The site on this DUF86 domain-containing protein, from the Parcubacteria group, poses a problem of mixed chemistry. Its helices present a broad stretch of nonpolar side chains, interspersed with acids, bases and loop backbone. A binder has to cover the oily surface without leaving polar groups cut off from water and unpaired. The candidate here is a helical minibinder of 65 residues.

Target sequence: MERDEAYIRHILDAITAIEKYTKDIPKEQFLDKRNQMMQDAVIRELEVIGEAVKRLSDTVKEKSADVPWRDIGDMRNILIHEYFGVDLEIVWETLQSDIPHLRKILSRVER

Starting binder sequence: SIEELEEAIEELEELIEKYKRKMERSKGNPGDYRFYKFMYVILVPLKHAVEEMAEEEEEEERRRQ

Folding the sequences together gives this model.
């Protein structure tokens, strides 16, 4: 339980970092594959989030047994894969809406 | 507070359903599917962890009465 609170804090910190990295930048800058610095920063934080989730307690994992845990995987491969990568507009929209929403949710949990 | 934890659980459930629907609608685009799946795989265990926190807080309040 106290361990899970620590990992939730790690997730909140990573989300907060993503918001800071993407605050006030143009969408076109994020989508430009020649400008990898921003994309790499976001990827790194998403990997931190995935790692923290994998370290949640055994009780949580038992309740989440139907979750395909193997697919937390290599987020870099998802974002950068030239032929099968995600549409970066989808990632951008997620970063602008659902990620801030998740931050607010987790901030209430953290106190 | 227990109330704040319960509100967080409800909002996490909404996000989980949103990404479940996005996964279903991303047929034929493996990259989009994997991204939505990553979000789903993050959110479900998070909700369960918050549920465990709420249960523990309820138990602590019972012990104080």
């Amino acid at each position: 339980m106290e361990r899970d609170e620590a990992y939730i804090r790690h997730i909140l910190d990573a989300i907060t970092a993503i918001e800071k990295y993407t605050k006030d930048i143009p969408k076109e800058q994020f989508l430009d594959k020649r400008n990898q610095m921003m994309q790499d920063a976001v990827i790194r934080e998403l990997e931190v989030i995935g790692e923290a989730v994998k370290r949640l307690s055994d009780t949580v994992k038992e309740k989440s047994a139907d979750v395909p845990w193997r697919d937390i995987g290599d987020m870099r491969n998802i974002l950068i894969h030239e032929y099968f990568g995600v549409d970066l507009e989808i990632v951008w929209e997620t970063l602008q809406s659902d990620i801030p929403h998740l931050r607010k949710i987790l901030s209430r949990v953290e106190r | 507070s227990i109330e704040e934890l319960e509100e967080a659980i409800e909002e996490l459930e909404e996000l989980i359903e949103k990404y479940k629907r996005k996964m279903e609608r991303s047929k034929g685009n493996p990259g989009d599917y994997r991204f939505y799946k990553f979000m789903y795989v993050i959110l479900v265990p998070l909700k369960h962890a918050v549920e465990e926190m709420a249960e523990e807080e309820e138990e602590e309040e019972r012990r104080r009465q």

All structures and changes in binding described here come from computation, not from experiment. Each variant introduces substitutions into the baseline, meaning the best binder design so far.

## A49L

Binder A49 only grazes target M1, D4, I8, L56 and V60. What follows from A49L?

The substitution is predicted to improve binding, and it enters the baseline. Leucine rests against target D4, I8 and V60, probably filling space that alanine is too short to reach. Elsewhere, binder R34 loses its hydrogen bond to the backbone of target F84.

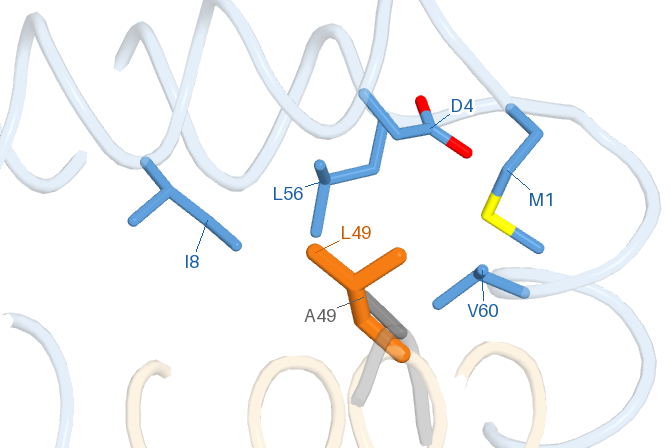
A49L is shown with the old side chain in gray, the new one in orange, and target M1, D4, I8, L56 and V60 in blue. In every panel, a dashed line is a polar contact in that particular model; the text follows the consensus of the predictions, so the two can differ.

## H48N

Binder H48 lies against target K63 and S64 and hydrogen-bonds to the K63 backbone. How does H48N fare?

Predicted binding is about the same, so the baseline stands. Asparagine stays against target K63 and hydrogen-bonds to S64, apparently an even exchange of polar interactions.

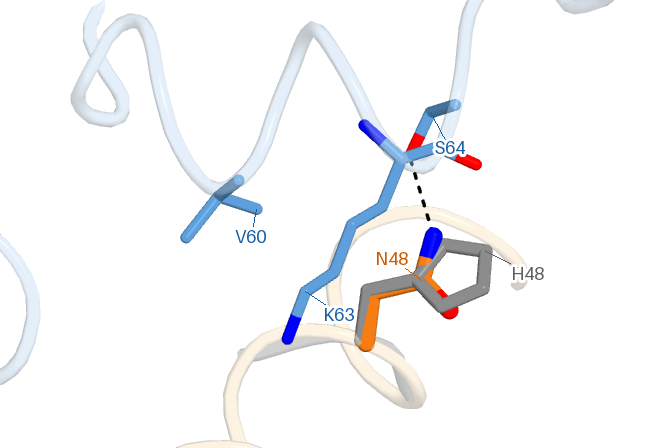
H48N is shown beside target V60, K63 and S64.

## Y36F/L49K

Binder Y36 contacts target I90, while binder L49 contacts target D4, I8 and V60. What does Y36F/L49K do?

The calculation has no clear preference, and neither substitution is kept. Phenylalanine preserves the contact with target I90. Lysine gives up target I8 but still touches D4 and V60, forming a salt bridge with D4. Its long hydrocarbon stem and paired charge may together stand in for leucine.

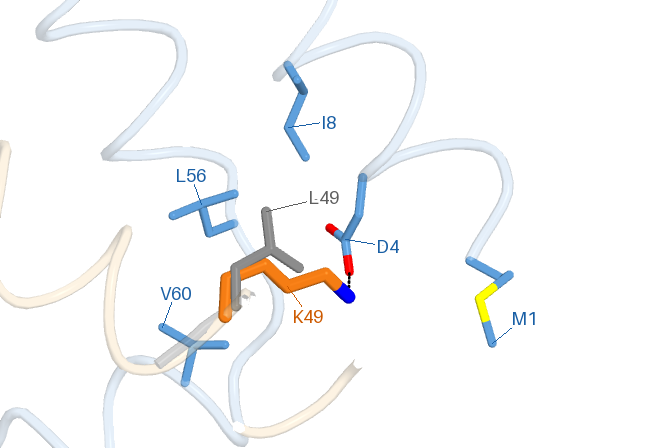
L49K is shown among target M1, D4, I8, L56 and V60.

## K18R/F38V

Binder K18 forms a salt bridge with target D98, and binder F38 nestles among target L46, G50, I72 and M75. What is expected of K18R/F38V?

This variant is predicted to impair binding and is dropped. Arginine keeps the salt bridge but not lysine's packing, while valine touches target I78 and L79 in place of the ring's partners. Lost aromatic bulk is a plausible cause, though the pair does not separate the effects.

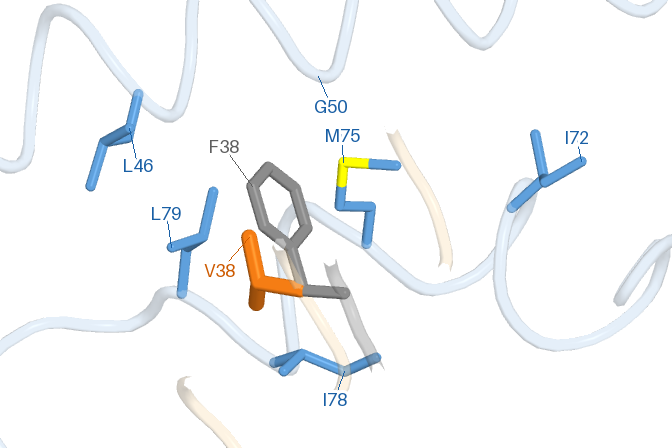
F38V is shown with target L46, G50, I72, M75, I78 and L79.

## E56K

Binder E56 touches target M1 and sits near the like charge of target E5. What happens when E56K reverses its charge?

The computed result is essentially unchanged, and glutamate stays. Lysine removes the like-charge pairing but hardly reaches target M1 and makes no salt bridge. The effects may cancel, or both may be minor.

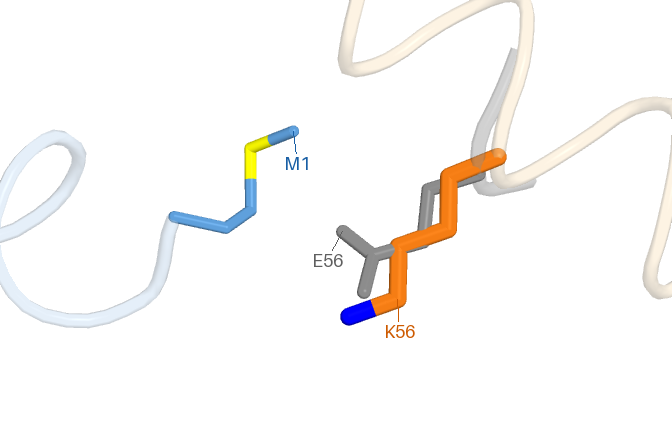
E56K is shown next to target M1.

## D32N/H48D

Binder D32 hydrogen-bonds to the backbone of target D87 and touches I90; binder H48 meets target K63 and S64. How does D32N/H48D compare?

It comes out level with the baseline in the calculation and is not adopted. Binder N32 reproduces the old contacts, which evidently need no charge. Binder D48 touches target K63 and hydrogen-bonds to both backbone and side chain of S64, suggesting that several polar groups can serve here.

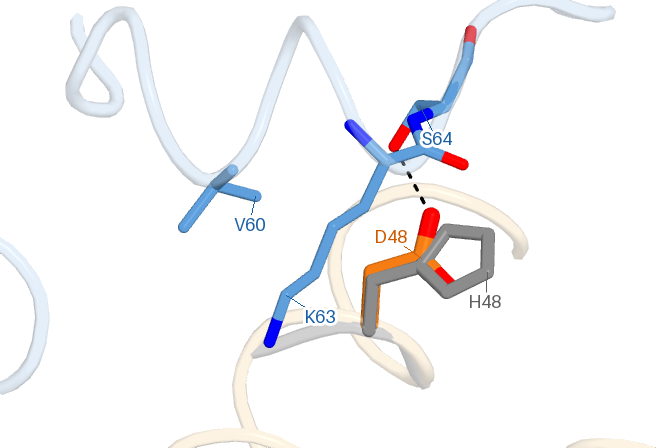
H48D is shown with target V60, K63 and S64.

## P45A/H48N

Binder P45 sits against target V53 and W69, and binder H48 against target K63 and S64. What comes of P45A/H48N?

No appreciable change in binding is predicted, leaving the baseline as it is. Alanine keeps proline's partners, so a compact side chain may suffice without the ring. Asparagine touches target V60 and K63, with hydrogen bonds to S64 and the V60 backbone.

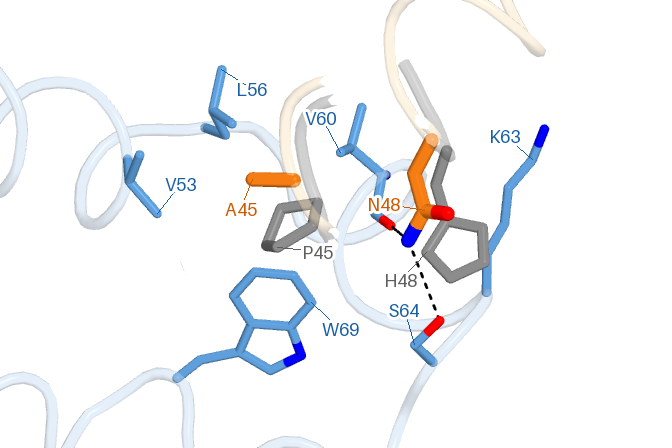
P45A/H48N is shown with target V53, L56, V60, K63, S64 and W69.

## L46F

Binder L46 contacts the nonpolar target residues I11 and V53. How does the site respond to L46F?

The calculation strongly disfavors it, so leucine remains. Phenylalanine leaves those partners for target I8, L102, L106 and V109, and binder L49 loses contact with target V60. The rigid ring probably cannot occupy leucine's space and settles elsewhere, disturbing its neighbor. New contacts need not mean a better fit.

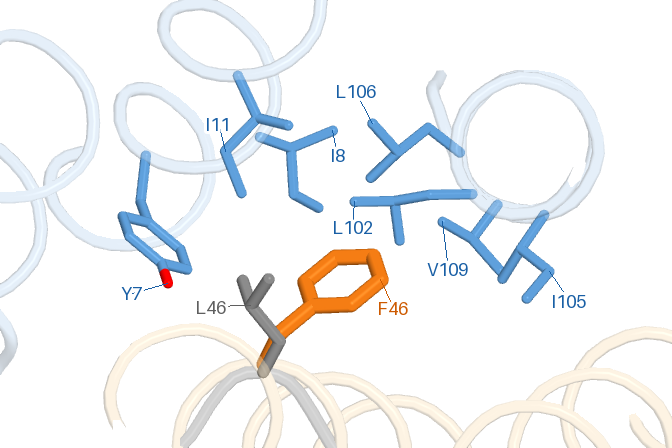
L46F is shown among target Y7, I8, I11, L102, I105, L106 and V109.

## L43F/H48N

Binder L43 leans on target L102, while binder H48 still meets target K63 and S64. What is the effect of L43F/H48N?

The pair is favored by the calculation, and both substitutions join A49L in the baseline. Phenylalanine stays on target L102; asparagine touches target V60 and K63 and hydrogen-bonds to the V60 backbone. Binder F38, V41 and L46 gain contacts with target I78, W69 and L102, respectively. Since H48N alone is neutral, L43F is the likelier contributor, perhaps by seating the helix more snugly, although the two may cooperate.

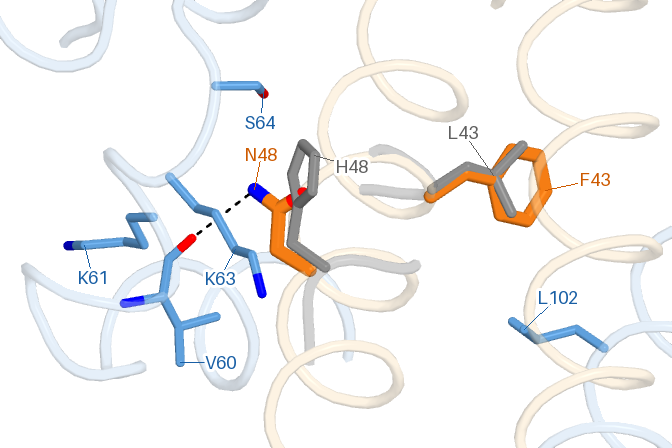
L43F/H48N is shown with target V60, K61, K63, S64 and L102.

## M39T/E52D

Binder M39 rests on target T94. Binder E52 touches target M1 and forms a salt bridge with K63. Where does M39T/E52D lead?

It is predicted to impair binding severely and is discarded. Threonine scarcely reaches target T94, and aspartate keeps the salt bridge but loses target M1. Binder F38 also slips away from target I78 and L79. Both side chains are shorter, so lost reach may be responsible, but neither can be singled out.

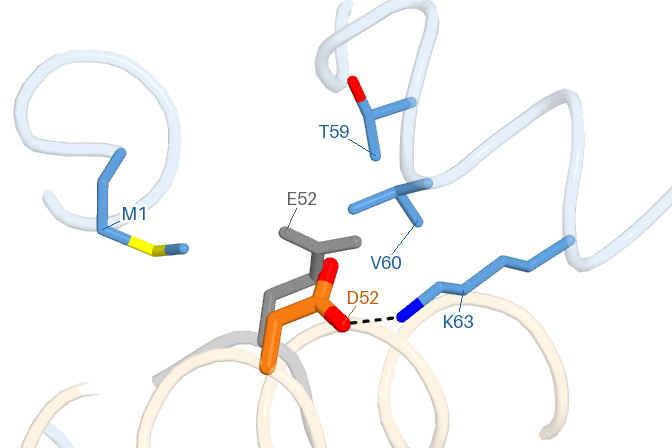
E52D is shown beside target M1, T59, V60 and K63.

## I42M

Binder I42 fits against target I49 and V53. What difference, if any, does I42M make?

The substitution is disfavored by the calculation, and isoleucine stays. Methionine retains target I49 but trades V53 for L102. Binder V41 and P45 lose target W69, and binder L46 loses target I11. Isoleucine's branched shape seems to support the surrounding packing better than a flexible chain does.

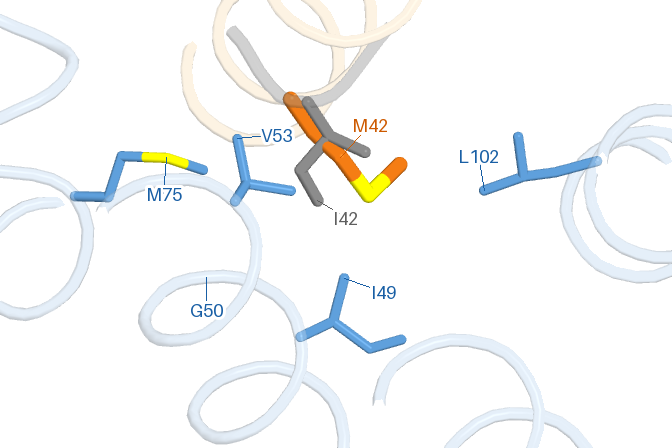
I42M is shown with target I49, G50, V53, M75 and L102.

## F35I/L49F

Binder F35 spans target V86, I90, V91 and T94, and binder L49 meets target D4, I8 and V60. How does F35I/L49F turn out?

The prediction is impaired binding, so neither substitution carries forward. Isoleucine loses target T94, and binder Y19 loses its hydrogen bond to that same residue. The new phenylalanine exchanges target V60 for L56. Too little reach at position 35, an awkward shape at 49, or both could account for this.

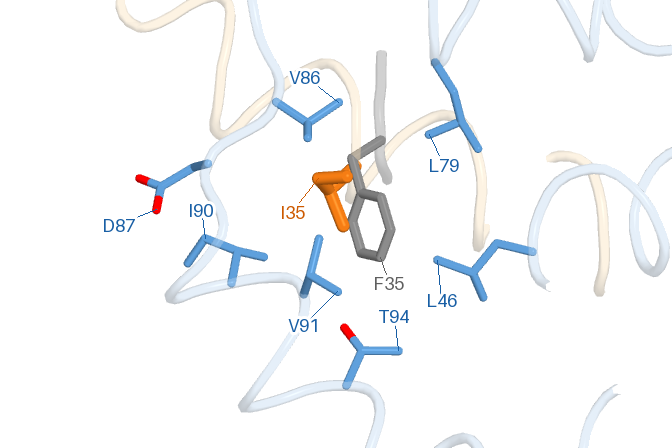
F35I is shown among target L46, L79, V86, D87, I90, V91 and T94.

## F38I

In this baseline, binder F38 contacts target L46, G50, M75, I78 and L79. What does F38I bring?

The calculation disfavors the change, and phenylalanine is retained. Isoleucine holds only target M75 and I78. Together with the earlier valine variant, this suggests that smaller, branched side chains cannot follow the flat ring toward target L46 and G50, where glycine leaves room.

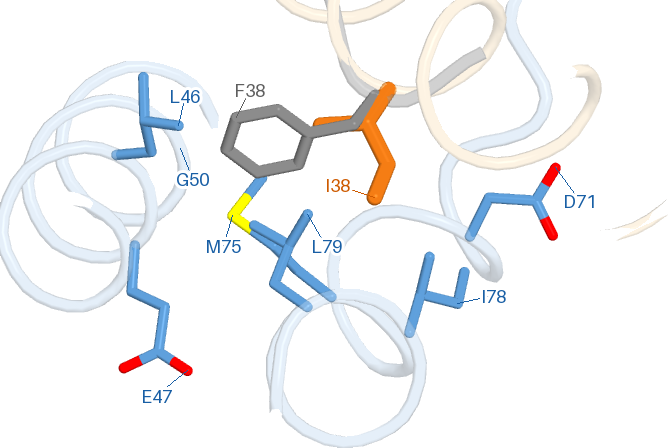
F38I is shown with target L46, E47, G50, D71, M75, I78 and L79.

## P45F/L46V

Binder P45 touches target V53 and W69, and binder L46 touches target I11, V53 and L102. What results when P45F/L46V redistributes their bulk?

This combination is predicted to impair binding and is set aside. Phenylalanine adds target L56, S57, V60 and I72 to proline's partners, while valine keeps only target L102. The ring may crowd the interface, or valine may leave a gap; the variant cannot distinguish these explanations.

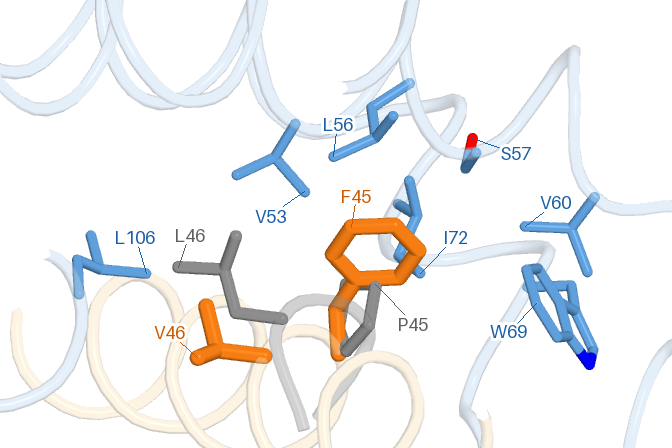
P45F/L46V is shown with target V53, L56, S57, V60, W69, I72 and L106.

## E7Q/Y40G

Binder E7 just brushes target R108, and binder Y40 lies against target D66. How is E7Q/Y40G judged?

It is disfavored by the calculation, and the baseline holds. Glutamine remains marginal at target R108, while glycine has no consistent partner. Binder F38 loses target I78 and L79, and binder V41 loses target W69. Removing tyrosine's contact and putting flexible glycine in a helix could explain this, though Y40G is not tested alone.

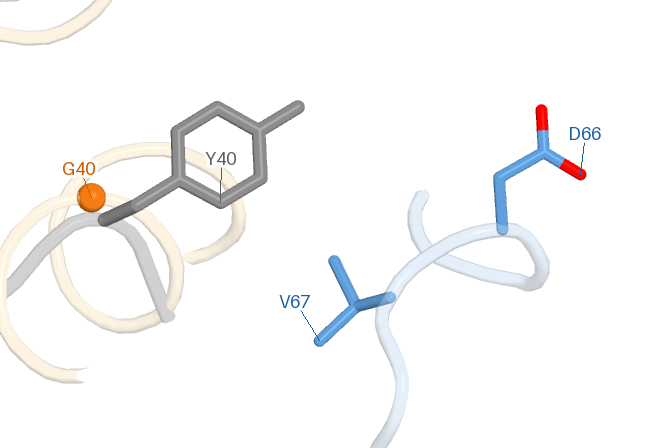
Y40G is shown near target D66 and V67.

## A8E/N48L

Binder A8 makes only glancing contact with target I105, R108 and V109. Binder N48 touches target V60 and K63 and hydrogen-bonds to the V60 backbone. What about A8E/N48L?

Binding is predicted to be greatly impaired, and the variant is rejected. Glutamate presses on target I105 and R108 without a salt bridge, while binder E4, L5 and E11 lose packing against target R108, V109 and I105. Leucine contacts target V60, V67 and W69 but forfeits the hydrogen bond. Either a charge against nonpolar surface or the lost polar anchor could be costly.

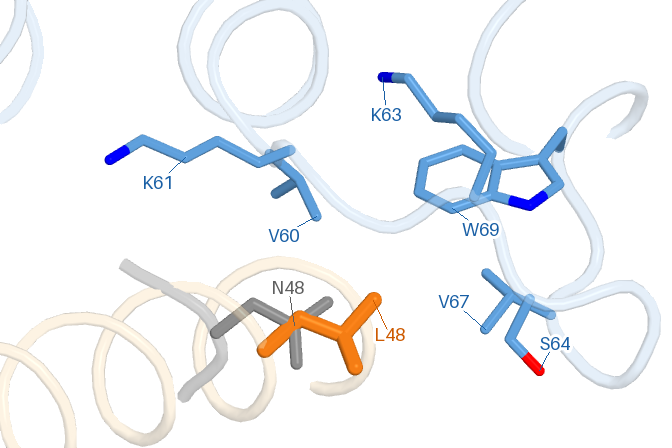
N48L is shown among target V60, K61, K63, S64, V67 and W69.

## P30G

Binder P30, near the start of the second helix, has no persistent contact with the target. What does P30G do?

The calculation is indifferent, and proline stays. Glycine likewise finds no lasting partner, consistent with a position outside the interface.

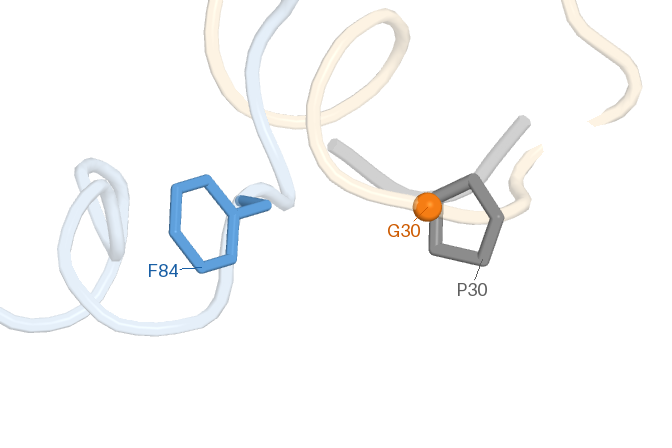
P30G is shown with target F84.

## E4D

Binder E4 rests against target R108. How does E4D compare?

Expected binding hardly moves, so the substitution is not taken up. Aspartate still touches target R108, suggesting that either acid suits this spot. A salt bridge also appears between binder E57 and target R111, without evident benefit.

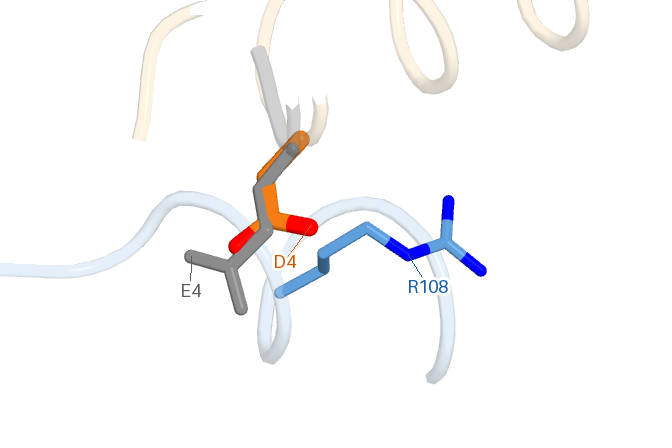
Binder substitution E4D is shown beside target R108.

## The design and the site

The best design overall carries L43F/H48N/A49L. It is predicted to bind better than the starting design, and its interface is modelled with confidence.

Final binder sequence: SIEELEEAIEELEELIEKYKRKMERSKGNPGDYRFYKFMYVIFVPLKNLVEEMAEEEEEEERRRQ

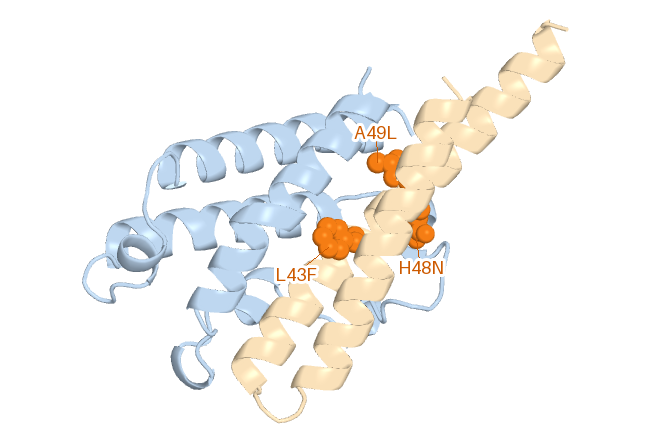
The whole final complex is shown with the target in pale blue, the binder in pale orange, and side chains that differ from the start as orange spheres.

The predictions favor a closely fitted nonpolar face on the binder's second helix. They support aromatic rings at binder position 35, over target V86, I90, V91 and T94; at 38, reaching target L46 and G50; and at 43, against target L102. The evidence is most direct at 38. Isoleucine suits binder position 42, and leucine suits 46 and 49, though lysine paired with target D4 is tolerated at 49. Binder position 45 accepts compact proline or alanine.

Around that face, the predictions favor polar partners. Histidine, asparagine or aspartate at binder position 48 can hydrogen-bond to the target's V60 to S64 stretch. In the final model, binder E52 and E55 pair with target K63, while on the first helix binder K18 and Y19 engage target D98, and binder E11 engages target H101 and R108.

The calculation argues directly against phenylalanine at binder position 46, methionine at 42 and isoleucine at 38. Paired substitutions add less specific warnings against shortening 39 and 52 together, moving aromatic bulk from 35 to 49, enlarging 45 while shrinking 46, and the combinations K18R/F38V, E7Q/Y40G and A8E/N48L. The changes tried at binder positions 4, 30 and 56 make little predicted difference. Within the nonpolar face, the predictions favor matching each side chain's shape to its space over simply adding bulk.